Client: A phenylalanine on one of the target's helices lies against both helices of my 63-residue minibinder. The target is a LysR substrate-binding domain-containing protein from Pseudomonadota.

Target sequence: MALRLTRPEEPNDVVRKIGHIPYALHASPNYTFFDSPDRWAFIVYDAQFVDLPQQQWLLNIAGERRIGCDLSDVSSQLVVACSGAGIAGSPRFLGDAQPGLKRIEYDGAPFSRDVWLVVHHDLKRSVPIRAVMDFLTHTSKSVRL

Starting binder: NREGEEEEALKELFKKLMMAIIENDIKNFQEDDEEDEEEIEEEMERLLRLLMKRLMKLLKRSQ

Consultant: That is target F135. The structures and effects here all come from prediction, with no binding measurements behind them.

Client: Does the binder mutant D25I, F29W, L51H show enhanced affinity over the start?

Consultant: No, predicted affinity is greatly diminished, and the pose is uncertain. Isoleucine cannot keep D25's salt bridge to target R113, and histidine brings polarity beside target F135 and L136. Either could hurt, as could extra bulk near target F49.

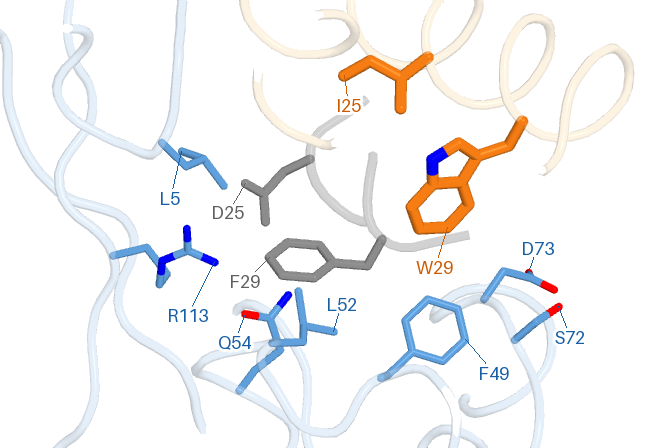
F29W and D25I overlaid on the earlier pose near target L5, F49 and R113, with old side chains gray, new ones orange and target residues blue. These views use one predicted model apiece and draw its polar contacts as dashes; the description keeps to bonds found in a majority of the models.

Client: Is F14T, D25E, L48D, M52N a stronger binder?

Consultant: No, it is modelled as far weaker, with no reliable placement. Binder F14 spans target F135, L136, T139, S140, V143 and L145, while L48 meets the target's N-terminus and M52 its P128 and V132. Making all three polar probably sacrifices hydrophobic burial.

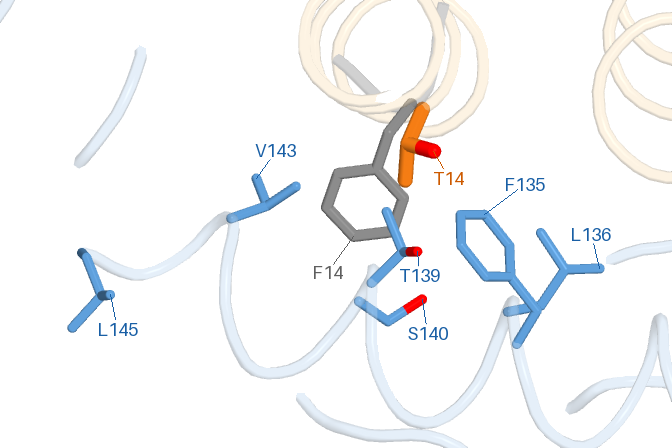
F14T beside target F135, L136 and V143.

Client: Is F14V, K15L, D25M a gain-of-affinity combination?

Consultant: No, it sharply reduces predicted affinity and leaves the pose unresolved. Valine is hydrophobic but lacks F14's reach, and methionine cannot pair with target R113. The effect of K15L, near target F93, cannot be separated out.

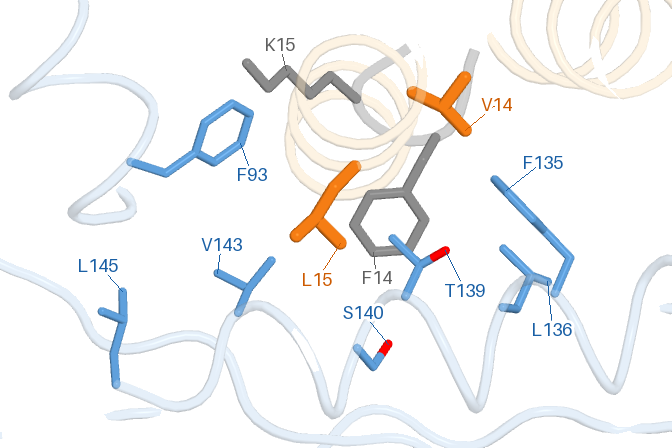
F14V and K15L near target F93, F135 and V143.

Client: Does F14A, I22V, F29S, L55M make it bind better?

Consultant: No, it is expected to bind much worse. Binder A14 loses steady contact, V22 keeps only target P91, S29 only target F49, and M55 leaves target A131 and V132. Vacating F14's broad patch is a plausible cause.

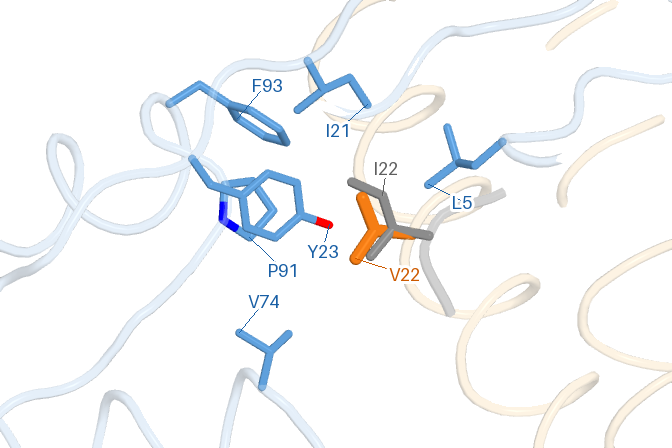
I22V near target I21, P91 and F93.

Client: Is D25S, F29W, M52L likely to hurt the interaction?

Consultant: Yes, badly, by prediction. Binder W29 and L52 keep their predecessors' partners, but S25 retains target L5 without the R113 salt bridge. That makes the lost charge a suspect, although binder F14 also slips off target F135.

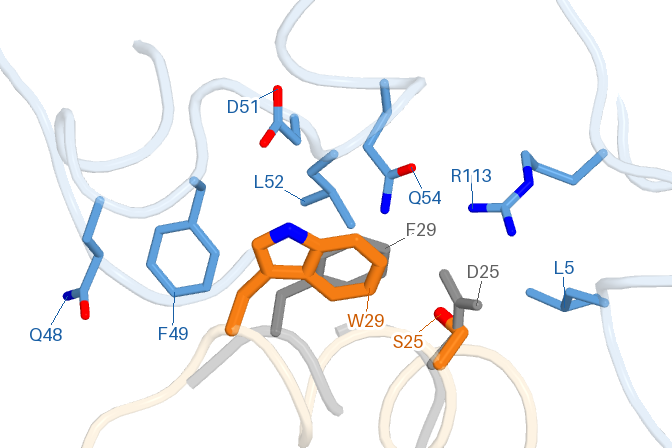
F29W and D25S near target L5, F49, L52 and R113.

Client: Does M19T, Q30S, M44L enhance affinity?

Consultant: No, computed affinity is comparable, so the start remains the current lead. Binder S30 still meets target F49, T19 only grazes target L94, and L44 leaves target A2 and L3. Binder E41's salt bridge to target R4 also goes, suggesting these contacts are dispensable.

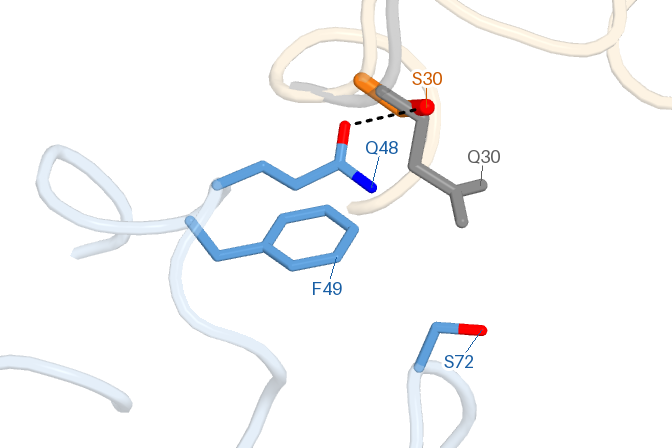
Q30S beside target Q48, F49 and S72.

Client: Is L17A, I22R, E41R stronger?

Consultant: No, far weaker in the prediction, with no dependable pose. Alanine shortens the side chain touching target L3. Binder R22 brings charge to hydrophobic target I21, P91 and F93, and R41 could repel target R4.

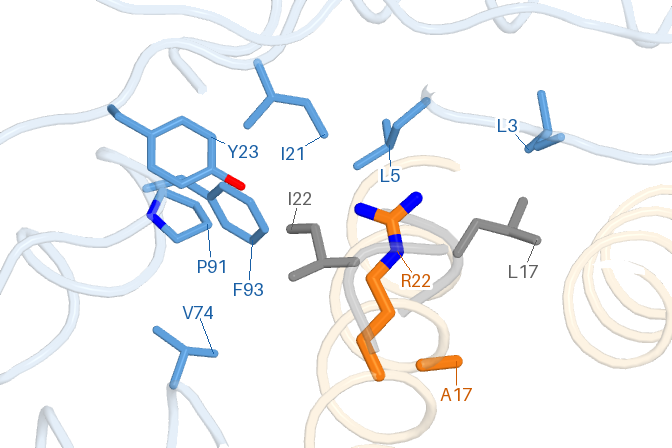
I22R and L17A overlaid on the earlier pose near target L3, P91 and F93.

Client: Does L10H, L17I, L48Y bring a gain in affinity?

Consultant: No, it reduces predicted affinity. Binder Y48 gains a hydrogen bond to target L3's backbone, and H10 keeps target F135. However, I17 hardly reaches target L3 and binder F14 loses F135, so poorer packing may outweigh the new bond.

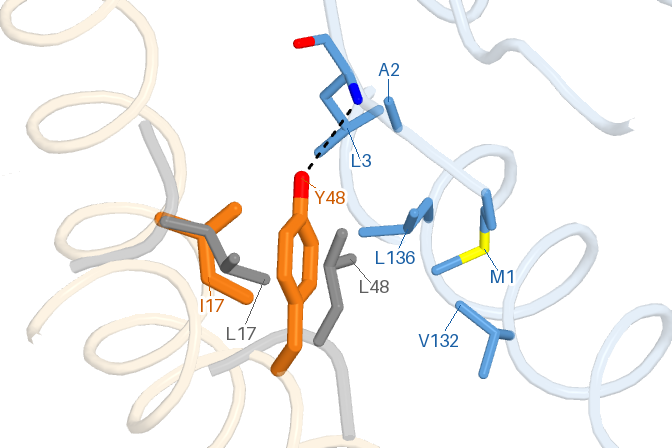
L48Y and L17I near target M1, A2 and L3.

Client: Does F14L, F29V, Q30Y bind better?

Consultant: No, it is modelled to bind worse. Binder Y30 adds target Q48 and S72, and V29 trades target D51 and L52 for Q48. Binder L14 retains only target T139, suggesting that leucine cannot cover what the ring does.

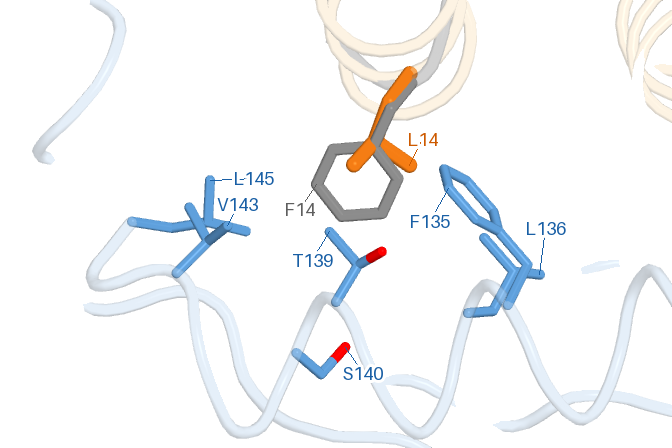
F14L beside target F135, T139 and V143.

Client: Would D25T, L51Y, M52F hurt?

Consultant: Yes, a large loss is predicted, with no trustworthy pose. Threonine removes the charge facing target R113, and two aromatic rings may crowd the surface around target V132 and F135.

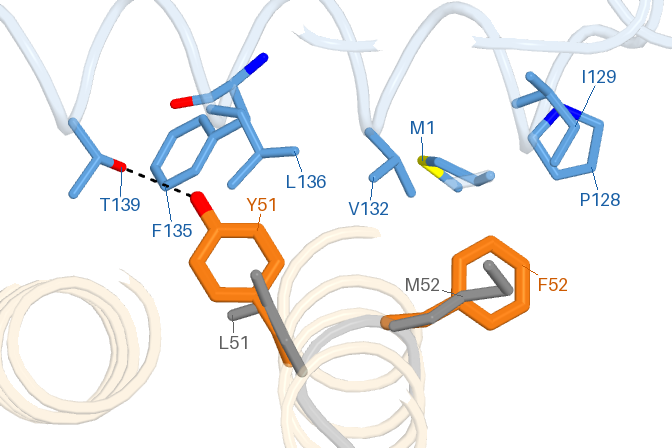
L51Y and M52F near target P128, V132 and F135.

Client: Does I21L, F29S, Q30N, D33L show enhanced affinity?

Consultant: Yes, predicted affinity is enhanced, making this the current lead. Binder L21 keeps target L3 and L5 and adds R4 and V115, perhaps because leucine branches farther from the backbone. Binder S29 retains target L52, N30 meets target F49, and L33 has no steady partner. No single mutation can take the credit.

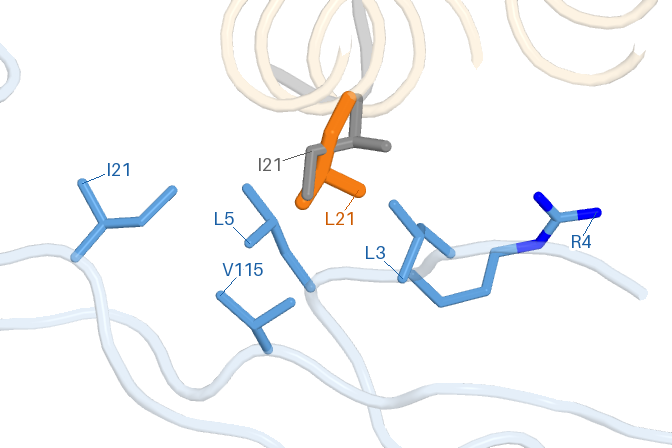
I21L among target L3, R4, L5 and V115.

Client: Is N24H, E41F, E45Q stronger than that lead?

Consultant: Yes, it is computed to be stronger, and these mutations carry forward too. Binder Q45 now hydrogen-bonds to target M1's backbone, and L33 reaches target F49. Binder H24 and F41 only brush target R4, so the old E41 salt bridge again looks expendable.

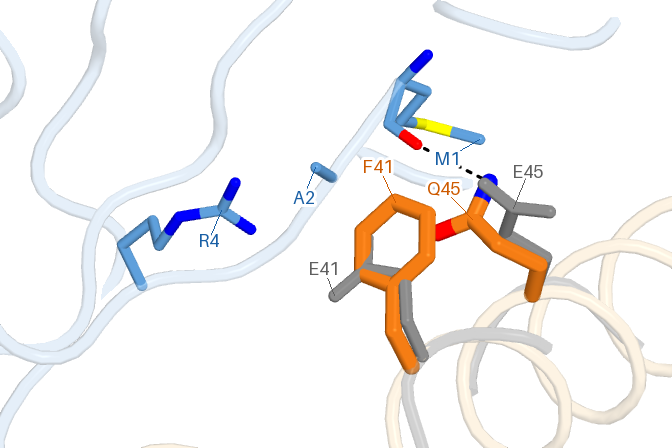
E41F and E45Q near target M1, A2 and R4.

Client: Is F14E, I22R, N30R, L51F a gain?

Consultant: No, predicted affinity drops steeply and placement becomes unreliable. Binder positions 14 and 22 bring charges to hydrophobic patches, which is probably costly. Position 30 gives up the asparagine now hydrogen-bonded to target Q48, and F51 adds bulk beside target F135.

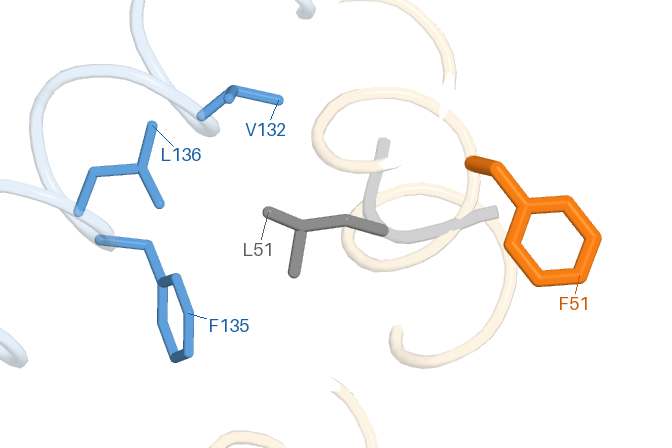
L51F overlaid on the earlier pose near target V132, F135 and L136.

Client: Does L17F, L21Q, L55M improve binding?

Consultant: No, expected binding is much worse. Binder F17 meets target L3 more fully, but Q21 loses target R4, L5 and V115, and M55 loses target A131 and V132. Both leucines seem to suit their largely nonpolar surroundings better.

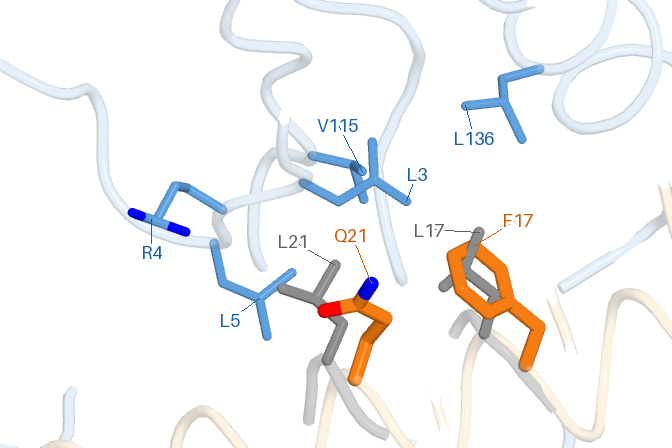
L21Q and L17F near target L3, L5 and V115.

Client: Is K15F, M18W, I22V likely to hurt?

Consultant: No, it is predicted to help, and becomes the current lead. Binder W18 keeps target F93 and L145 and adds L3, I18, I21, V115 and L136, apparently filling a broad hydrophobic pocket. Binder F15 adds target F93 to V143. The smaller V22 keeps only target P91 and may make room for tryptophan, though no mutant tests that separately.

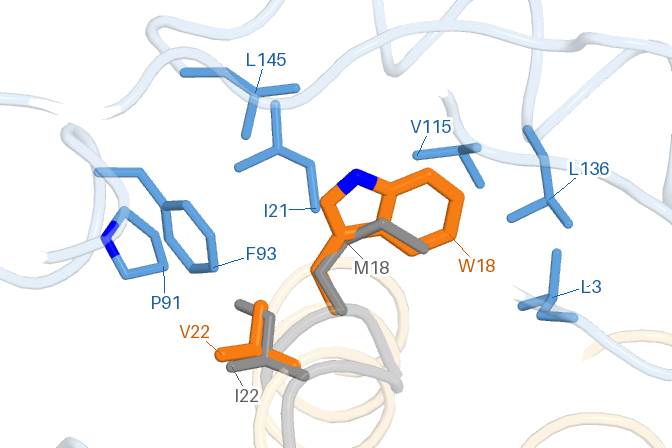
M18W and I22V near target L3, P91, F93 and V115.

Client: Does M19A, I26V, M52A enhance affinity further?

Consultant: No, modelled affinity is comparable, so the lead stays. Binder V26 keeps target Y45, F49 and L52. The alanines only skim target L94, P128 and V132, suggesting that neither methionine is essential.

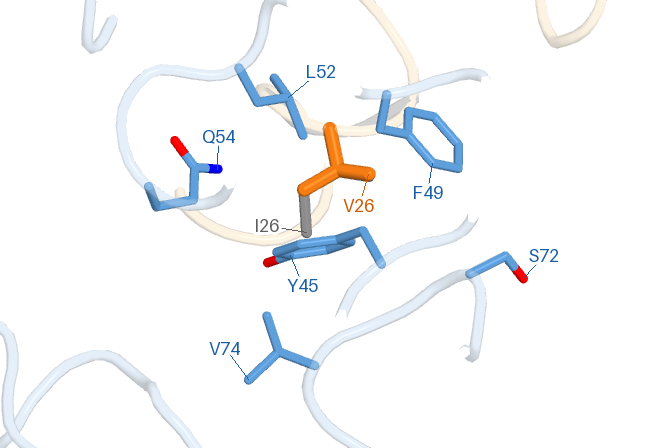
I26V beside target Y45, F49 and L52.

Client: Is F15K, M19F, L21E a stronger binder?

Consultant: No, it is predicted to be far weaker, without a credible pose. Lysine removes the ring against target F93, and glutamate puts charge among target L3, L5 and V115, a likely penalty. What F19 does near target L94 is unclear.

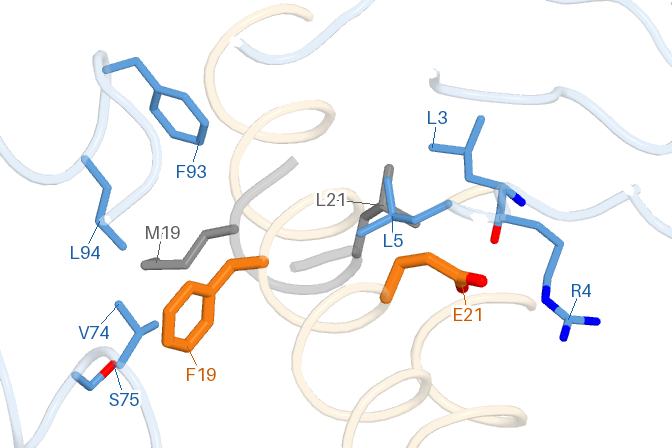
L21E and M19F near target L3, L5, F93 and L94.

Client: Does L10I, F14Y, L55W, L59F give a gain in affinity?

Consultant: No, it greatly reduces computed affinity. Binder Y14 hydrogen-bonds to target S140's backbone but loses F135 and L136. Binder W55 keeps only target F135, I10 and F59 lack steady partners, and W18 loses target I18 and L136. The added bulk may unseat the binder.

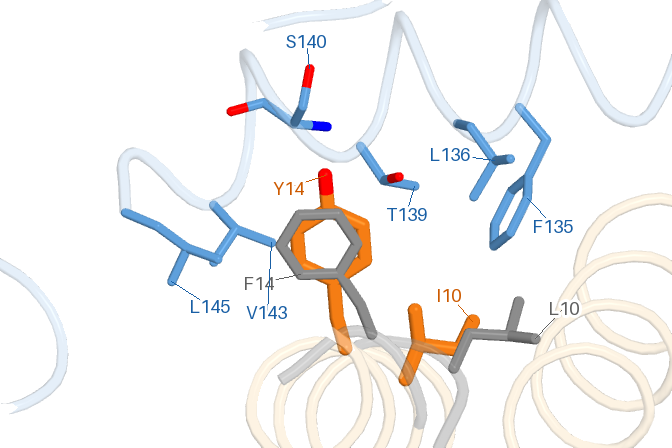
F14Y and L10I near target F135, L136 and S140.

Client: Which design is best overall?

Consultant: The one combining K15F, M18W, I21L, I22V, N24H, F29S, Q30N, D33L, E41F and E45Q. It is predicted to bind far better than the start, with a confidently modelled interface.

Final binder: NREGEEEEALKELFFKLWMALVEHDIKNSNEDLEEDEEEIFEEMQRLLRLLMKRLMKLLKRSQ

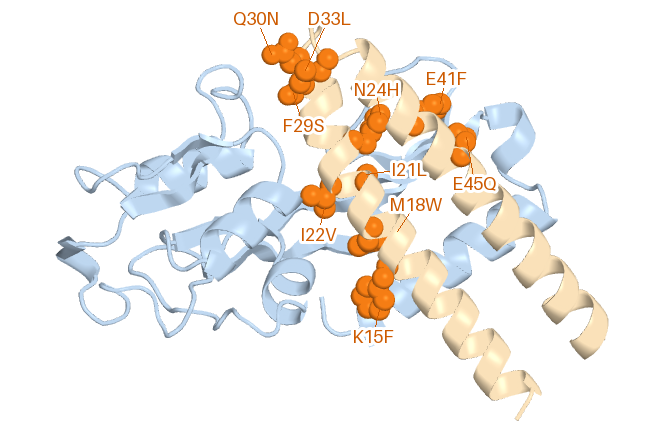
The final complex, with the target pale blue, the binder pale orange and side chains that differ from the start as orange spheres.

Client: What does this target want from a binder?

Consultant: The predictions favor a hydrophobic core on the binder's first helix: F14 against target F135 through L145, F15 against target F93, W18 reaching target V115 and L136, and L21 against target L3 and L5. Small nonpolar residues suit binder positions 22 and 26. On the second helix, they favor L51 and L55 around target F135.

At the edges, they favor binder D25 pairing with target R113, and a neutral hydrogen-bonding side chain at 45 for the target's N-terminal backbone. Binder positions 19, 29, 30, 41, 44 and 52 look more tolerant.

They disfavor replacing F14 or D25, putting polar residues at 21 or charge at 22, and enlarging 51 or 55. Since every mutant combines several mutations, each preference remains an inference.